# Nanobody designs against the carrier domain of AgiA

The target was the carrier domain of the nonribosomal peptide synthetase AgiA from Aspergillus flavus: LPESPAERLLVATCANILGTTLHAVSMDSTFIALGGNSLLAMRLLAALRQEGMNCSLRDLLTPMTLGDVARAMSPSS

The starting binder was a nanobody (VHH): QVQLVESGGGSVQAGGSLRLSCVASGDTLYLNALGWFRQAPGKEREGVAALRRFPDGTYYADSVKGRFTVSLDNAKNTVYLQMNSLKPEDTALYYCAASPFSFSLKDPYSSNIYWGQGTQVTVSA

Computed backbone of the complex, before any changes:
């Protein structure tokens, strides 16, 4: 289960963008393994920015776990 | 699924105070925005006050700034609206709202918002 507020926001946003349930989104999975692609990654970045957080497209499209992605996210200026 | 139950509505004279409560139950771990909207008869539903857990922040409609305070008791999953210096124009049905995502006080129709049933507030002159 996500333990930080950043992890919870990432999980909720991923589930929404991917059209899946919160429980299907594991912090140990990669975005691609969950069915993500470059279009969905761009949509996820836009949704996160609307929530006040930035994430890099590269992090979402490489074999980087969602836990690692959450740690790399930063507040929007 | 999330359920929201409001309480604390009633009738008061102008200048009075009321405190509304909204208890959230169900899958509440991921709720990030919680707040209050209101709707008077014949008018559009409008945002009153909201808070965001992360990144944290509070937001108020201009018409209620300085008079209303929104707050959250995380242990009880309860959001409150303290309403002071009430005016007749505050008369409305007050709805609790919650979402995993930020919502705008100016846009009550966005998706992903859970709604309570409403509690009536009536302020007489």
């Amino acid at each position: 289960l996500p333990e930080s507020p950043a992890e919870r926001l990432l999980v909720a946003t991923c589930a929404n963008i991917l059209g899946t349930t919160l429980h299907a989104v594991s912090m140990d999975s990669t975005f691609i393994a969950l069915g993500g692609n470059s279009l969905l990654a761009m949509r996820l970045l836009a949704a996160l920015r609307q929530e006040g957080m930035n994430c890099s497209l590269r992090d979402l499209l490489t074999p980087m776990t969602l836990g690692d992605v959450a740690r790399a996210m930063s507040p929007s200026s | 699924q999330v359920q929201l139950v409001e309480s604390g509505g009633g009738s008061v004279q102008a200048g009075g105070s009321l405190r509304l409560s909204c208890v959230a139950s169900g899958d509440t771990l991921y709720l990030n925005a919680l707040g209050w909207f209101r709707q008077a008869p014949g008018k559009e539903r409008e945002g009153v006050a909201a808070l965001r857990r992360f990144p944290d922040g509070t937001y108020y409609a201009d018409s209620v700034k300085g008079r209303f305070t929104v707050s959250l008791d995380n242990a009880k999953n309860t959001v409150y609206l303290q309403m002071n210096s009430l005016k007749p124009e505050d008369t409305a049905l007050y709805y609790c709202a919650a979402s995993p995502f930020s919502f705008s006080l100016k846009d009550p129709y966005s998706s992903n918002i859970y709604w309570g049933q409403g509690t009536q507030v009536t302020v007489s002159a």

The site lay mostly on helical parts of the target, from P5 to N16 and around L22 and E51, with loop residues P2, G52 and M53 alongside. In the binder's CDR1, L29 rested against target R8, and Y30 against target P2, R8, V11 and L22. In CDR2, F54 covered target P5, A6, L9 and M53, while P55 met target G52 and M53. In CDR3, F101 lay across target A12, T13, N16 and E51, and S102 hydrogen-bonded to that same glutamate.

All structures and binding changes described here were predicted by computer, and none was measured in the lab. Residues are numbered sequentially along each chain, not by an antibody scheme. Each design was made from the best one so far, called the parent sequence, and compared with it. All replacements were in the binder.

## R53I

The first design put isoleucine in place of R53, a CDR2 residue with no lasting contact to the target. Predicted affinity increased, and R53I became part of the parent sequence. The isoleucine made no lasting contact either, so the contacts did not explain the gain. Removing a long, charged side chain next to F54 may have helped the loop settle.

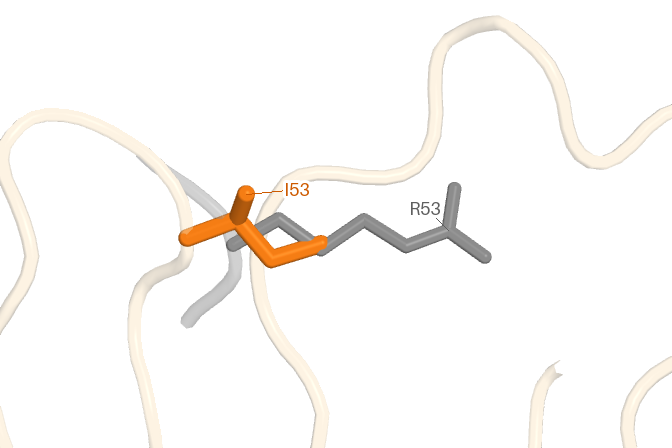
R53I is shown with the old side chain in gray and the new one in orange; target residues, blue in the close-ups, are too distant to appear here. Each close-up shows one of several predicted models, with close polar atoms joined by dashes; the text counts only contacts that most of the models share.

## Y30K, P55E and F101L

This design changed a residue in each CDR. Y30 had touched target P2, R8, V11 and L22, P55 had touched target G52 and M53, and F101 had touched target A12, T13, N16 and E51. Computed binding went down sharply, and the parent sequence was kept.

The binder could no longer be placed reliably on the target, so no new contacts could be read. Losing two aromatic rings while bringing charges to largely nonpolar patches was a plausible cause, but the share of each replacement was unknown.

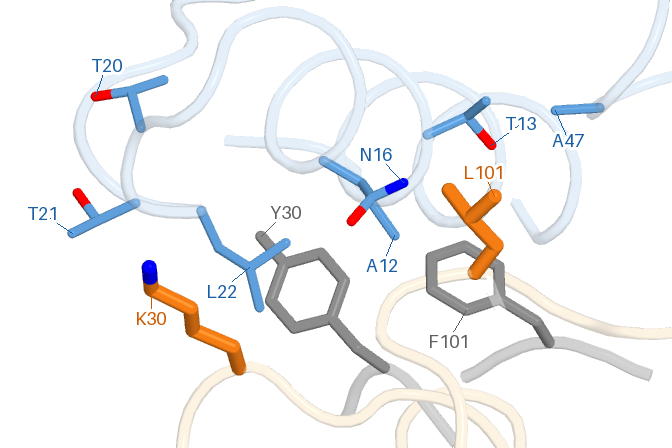
F101L and Y30K are shown with target residues including A12, T13, N16 and L22.

## S102Q

Glutamine replaced S102 in CDR3, which had hydrogen-bonded to target E51 through both backbone and side chain. The replacement was predicted to be neutral and was not adopted at this step. Q102 retained only the backbone bond. This suggested that the serine hydroxyl added little, as is common for polar groups that can bond to water instead.

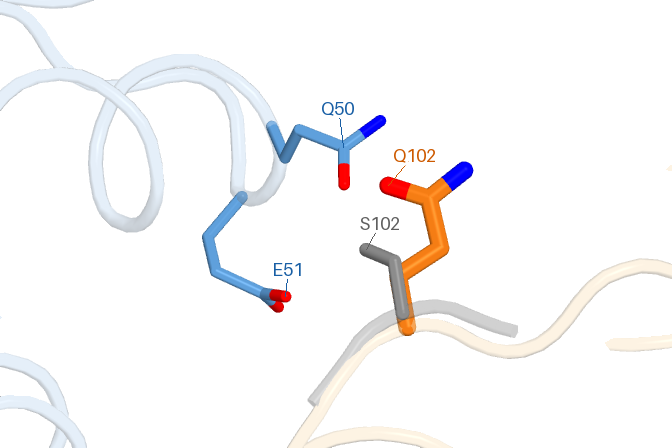
S102Q is shown beside target Q50 and E51.

## D56G

D56 in CDR2, which did not consistently reach the target, was changed to glycine. Predicted affinity stayed about level, and the parent sequence stood. G56 also stayed clear of the target. Neither the lost negative charge nor the added backbone freedom seemed to matter much in this setting.

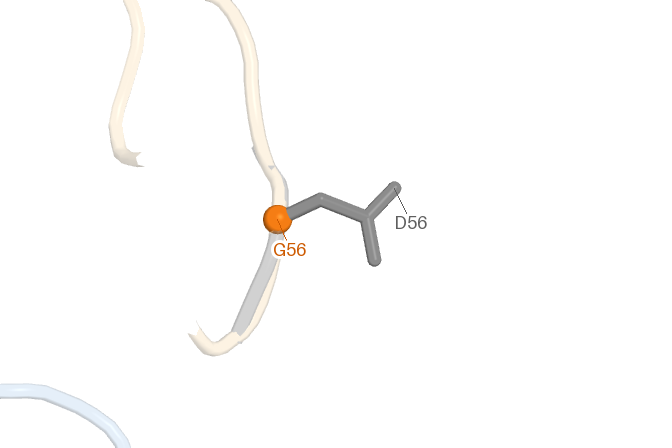
D56G is shown with no target residue near enough to draw.

## P108A

Alanine took the place of P108, a CDR3 residue outside the contact surface. Computed binding was essentially unchanged, so the parent sequence kept its proline. A108 formed no stable contact, and the loop apparently did not depend on the rigid proline ring at this position.

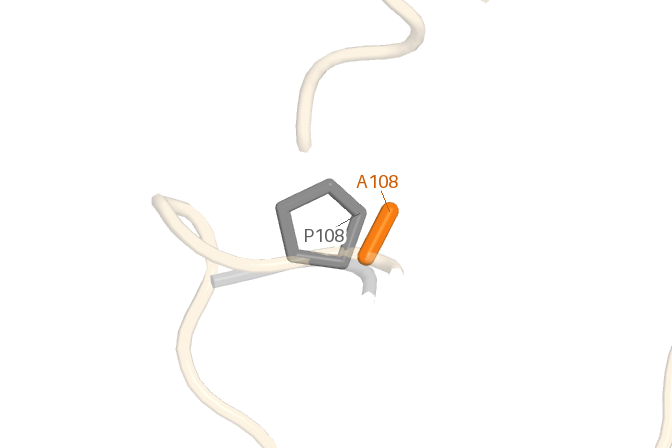
P108A is shown with no target residue in drawing range.

## F54Q

F54 in CDR2 lay against target P5, A6 and M53 in the parent sequence, and this design made it glutamine. The change was computed to be unfavorable and was dropped.

Q54 reached the same target residues, and contacts appeared between binder I53 and target P5 and between binder P55 and target P75. These additions did not make up the loss. A flexible polar amide probably suited this nonpolar patch less well than a flat hydrophobic ring, even with the same neighbors.

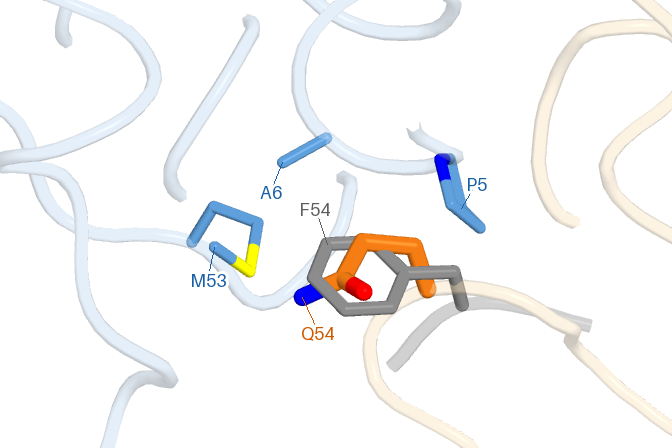
F54Q is shown with target P5, A6 and M53.

## L29Q

In CDR1, glutamine replaced L29, which had leaned on target R8. Predicted affinity fell, and leucine stayed in the parent sequence. Q29 made a backbone hydrogen bond to target R8 in place of the packing contact. Arginine has a hydrocarbon stem below its charged tip, and covering it with leucine may have been worth more than the new bond.

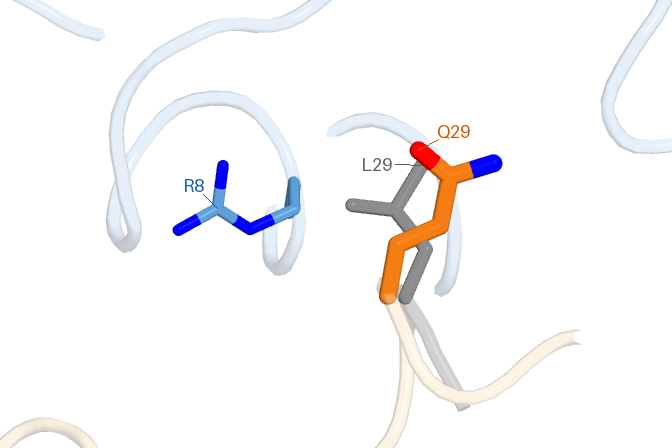
L29Q is shown next to target R8.

## D56G, P100V and S102Q

This design joined two earlier replacements with P100V in CDR3. D56 had made no regular contact, P100 had only grazed target L9 and A12, and S102 had hydrogen-bonded to target E51. The combination was predicted to be beneficial, and all three replacements entered the parent sequence alongside R53I.

G56 remained off the target, V100 brushed target A12 and E51, and Q102 held the backbone bond to target E51. Because D56G and S102Q had each been neutral alone, valine was a tempting explanation, perhaps through a change in the backbone just before F101. P100V was never tried alone, however, so a joint effect was also possible. The small shifts in contact did not settle the question.

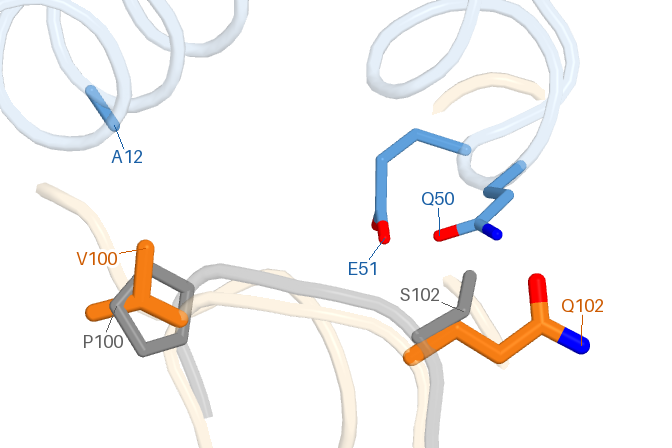
S102Q and P100V are shown with target A12, Q50 and E51.

## F101P

Proline replaced F101, whose ring had spanned target A12, T13, N16 and E51. Predicted affinity decreased steeply, and the design was set aside. P101 touched target L9, A12 and E51 but no longer reached T13 or N16. Its compact ring probably covered too little of the helix, and its restricted backbone may also have strained CDR3.

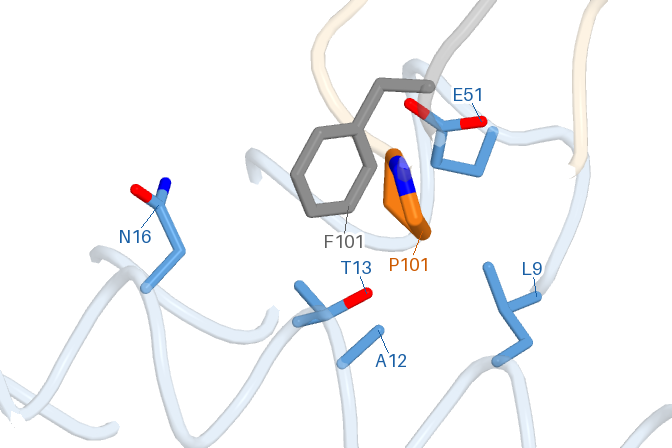
F101P is shown with target L9, A12, T13, N16 and E51.

## F54V, G56D and V100P

Here valine replaced F54, while positions 56 and 100 returned to their starting residues. F54 had covered target P5, A6, L9 and M53, G56 had stayed off the target, and V100 had lightly met target A12 and E51. Computed binding went down, leaving the parent sequence as it was.

V54 contacted target P5, L9 and M53 but not A6, and binder I53 picked up target P5. D56 made no lasting contact, and P100 skimmed target L9, A12 and E51. The smaller side chain at 54 may have cost some packing. However, the reversions undid part of the previous winning combination and could have explained the loss by themselves.

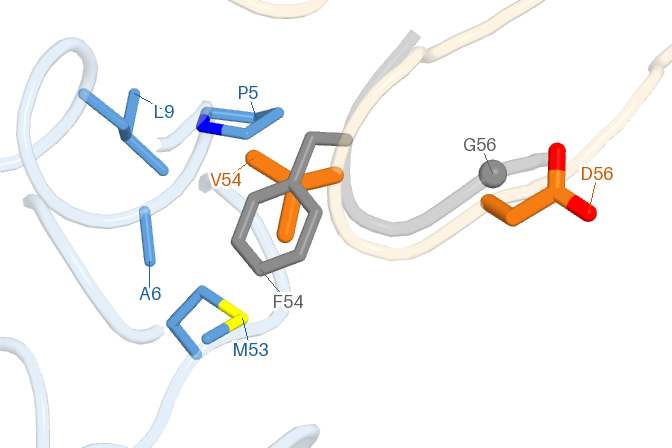
F54V and G56D are shown with target P5, A6, L9 and M53.

## F54N, P55Y and F101Y

Three contact residues changed together. F54 had sat on target P5, A6, L9 and M53, P55 on target G52 and M53, and F101 on target A12, T13, N16 and E51. The design was predicted to be strongly deleterious and was not carried forward.

No trustworthy bound arrangement emerged. A small polar residue at 54, a bulky one at 55 or the added hydroxyl at 101 could each have disturbed the fit. The result therefore did not show whether tyrosine alone would be tolerated at 101.

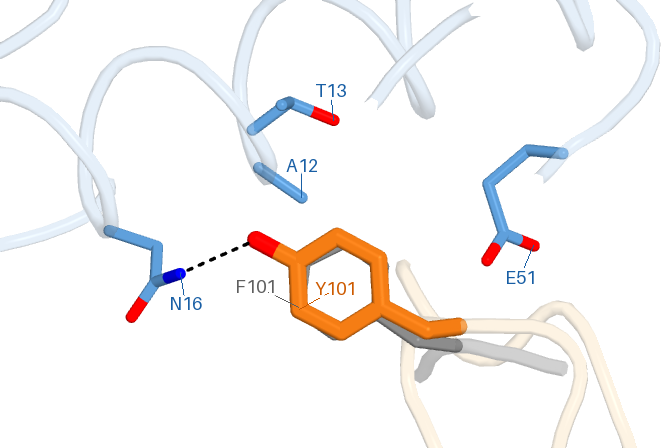
F101Y is shown with target A12, T13, N16 and E51.

## L29T, F54L and F101S

This design put a smaller side chain in each CDR. L29 had contacted target R8, F54 the target patch of P5, A6, L9 and M53, and F101 target A12, T13, N16 and E51. Predicted affinity fell a long way, and the parent sequence was retained. The binder's position was too uncertain to assign contacts. It had probably lost too much nonpolar surface, though no single replacement could be blamed.

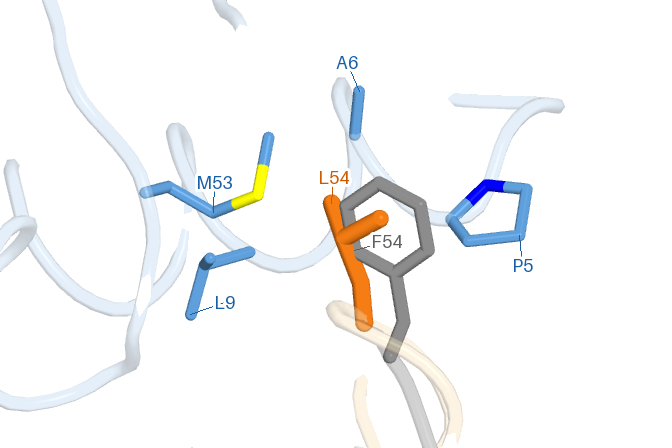
F54L is shown with target P5, A6, L9 and M53.

## Y30L

Leucine replaced Y30 in CDR1, where the tyrosine had bridged target P2, R8, V11 and L22. This was computed to be highly unfavorable, and tyrosine was kept. L30 still met target R8 and L22 but lost P2 and V11. Hydrophobic character alone seemed insufficient here, and the patch probably needed the reach and broad face of the aromatic ring.

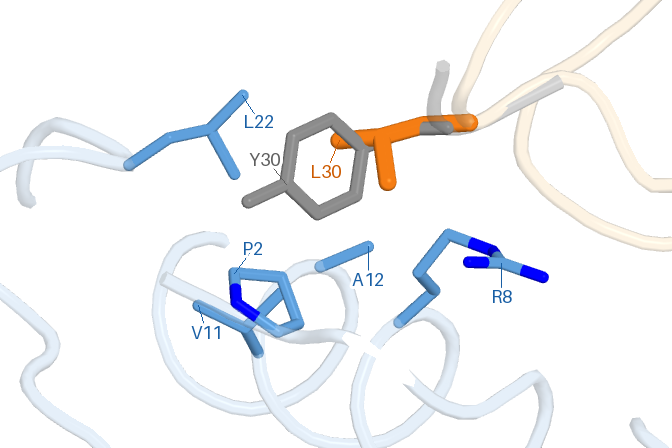
Y30L is shown with target P2, R8, V11, A12 and L22.

## Y30G

The same tyrosine was next changed to glycine, removing the side chain that lay against target P2, R8, V11 and L22. Computed binding went far down, and the parent sequence did not change. This time the complex had no dependable geometry. Together with Y30L, the result suggested that the tyrosine anchored CDR1 on the target, although glycine could also have loosened the loop.

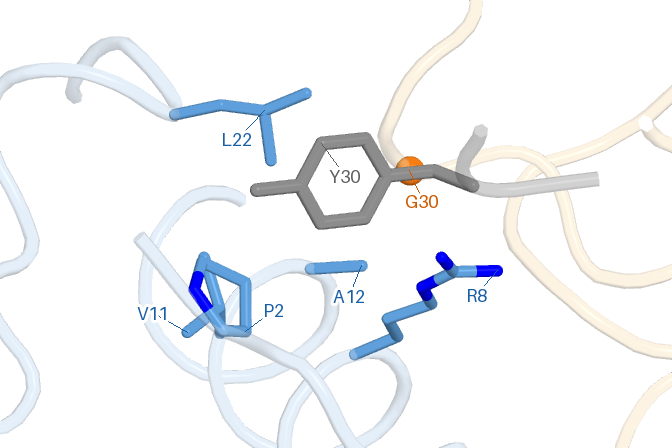
Y30G is shown with target P2, R8, V11, A12 and L22.

## F101I

Isoleucine was tried in place of F101, which rested on target A12, T13, N16 and E51. A large decrease in predicted affinity followed, and the replacement was discarded. The binder's placement became too doubtful to describe new contacts. Isoleucine is hydrophobic, but it is shorter than phenylalanine and branches near the backbone, so it probably could not lie across the helix in the same way.

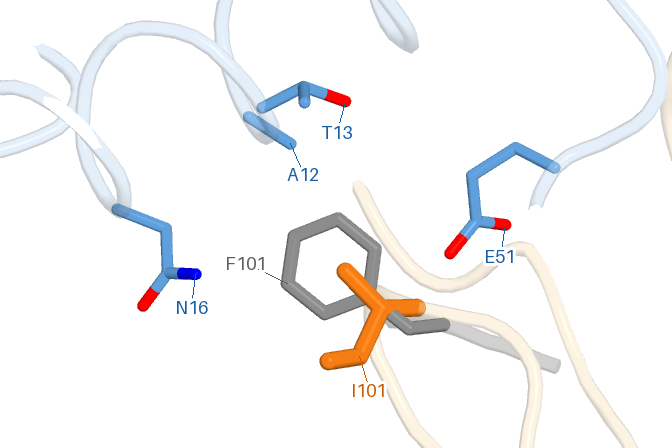
F101I is shown with target A12, T13, N16 and E51.

## F101G

Glycine at position 101 removed the ring that had touched target A12, T13, N16 and E51. The design was predicted to be severely deleterious, and F101 remained in the parent sequence. No well-defined complex was predicted. Rigid proline, branched isoleucine and flexible glycine had now all fared poorly, which pointed to the missing phenyl ring as the shared cause.

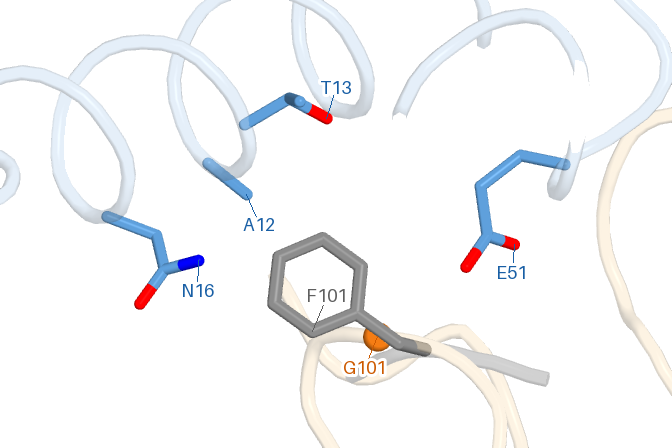
F101G is shown with target A12, T13, N16 and E51.

## G57K

Lysine replaced G57, a CDR2 residue with no persistent target contact. Predicted affinity rose, and G57K was added to the parent sequence. K57 did not engage the target either, so the contacts offered no explanation. With glycine now at 56, replacing the adjacent glycine may have steadied the loop carrying F54 and P55. A longer-range effect of the positive charge was also possible.

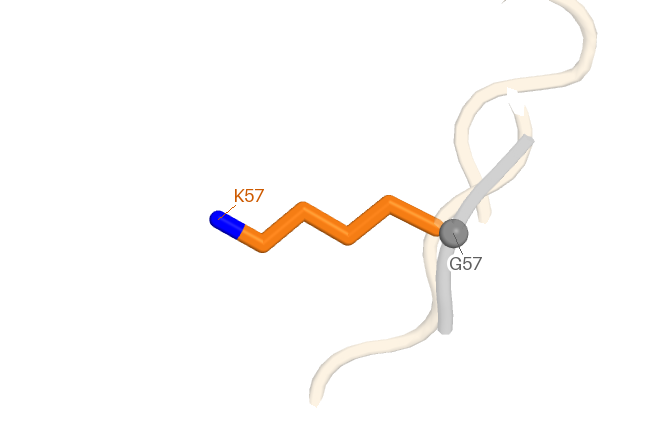
G57K is shown with no target residue close enough to include.

## F101I with K57 present

Isoleucine was placed at 101 in the updated parent sequence, where F101 still contacted target A12, T13, N16 and E51. Computed binding went down heavily, and the parent sequence was kept. Contacts could be read this time: I101 touched only target E51, having lost A12, T13 and N16. This supported the inference that the ring was needed to span the gap between those parts of the site.

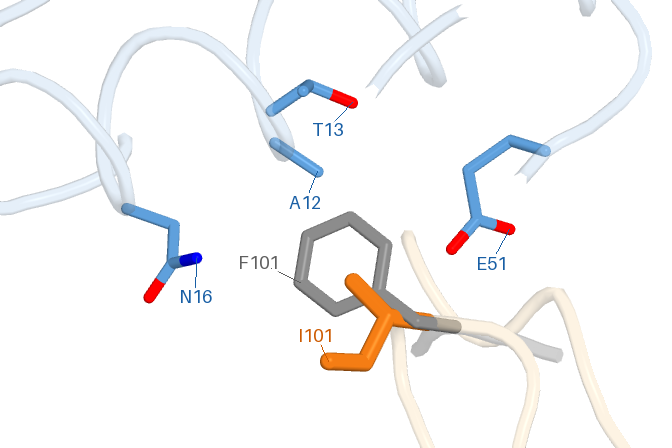
F101I is shown beside target A12, T13, N16 and E51.

## The final design

The best design overall carried R53I, D56G, G57K, P100V and S102Q: QVQLVESGGGSVQAGGSLRLSCVASGDTLYLNALGWFRQAPGKEREGVAALRIFPGKTYYADSVKGRFTVSLDNAKNTVYLQMNSLKPEDTALYYCAASVFQFSLKDPYSSNIYWGQGTQVTVSA

Its predicted affinity was far higher than that of the starting nanobody, and its interface was modelled with confidence. Binder L29, Y30, P55 and F101 kept their original partners, F54 lay on target P5, A6 and M53, and Q102 made the backbone hydrogen bond to target E51. Binder R52, which was never replaced and had not been among the starting contacts, now lay against target E51 and hydrogen-bonded to its backbone.

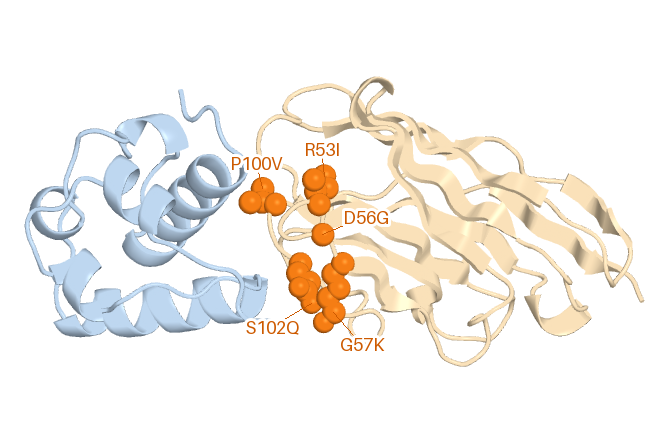
The whole final complex is shown with the target in pale blue, the binder in pale orange and the side chains that differ from the start as orange spheres.

## What the target wanted from a binder

Above all, the predictions favored two aromatic residues on the binder: tyrosine at 30, over target P2, R8, V11 and L22, and phenylalanine at 101, across target A12, T13, N16 and E51. By smaller margins, they preferred nonpolar side chains to glutamine at two supporting positions, with leucine at 29 against target R8 and phenylalanine at 54 against target P5, A6 and M53. Binder P55 covered target G52 and M53, but it was only changed in combinations, so its own importance remained open. Position 102 bonded to target E51 through its backbone and accepted either serine or glutamine.

The predicted gains came from residues beside the main contacts: isoleucine at 53, lysine at 57, and the combination of G56, V100 and Q102. The predictions thus favored keeping the aromatic and nonpolar contacts while varying their neighbors in the loops. They argued against smaller, nonaromatic residues at 30 and 101, even hydrophobic ones, and against trading the nonpolar packing at 29 or 54 for a polar side chain.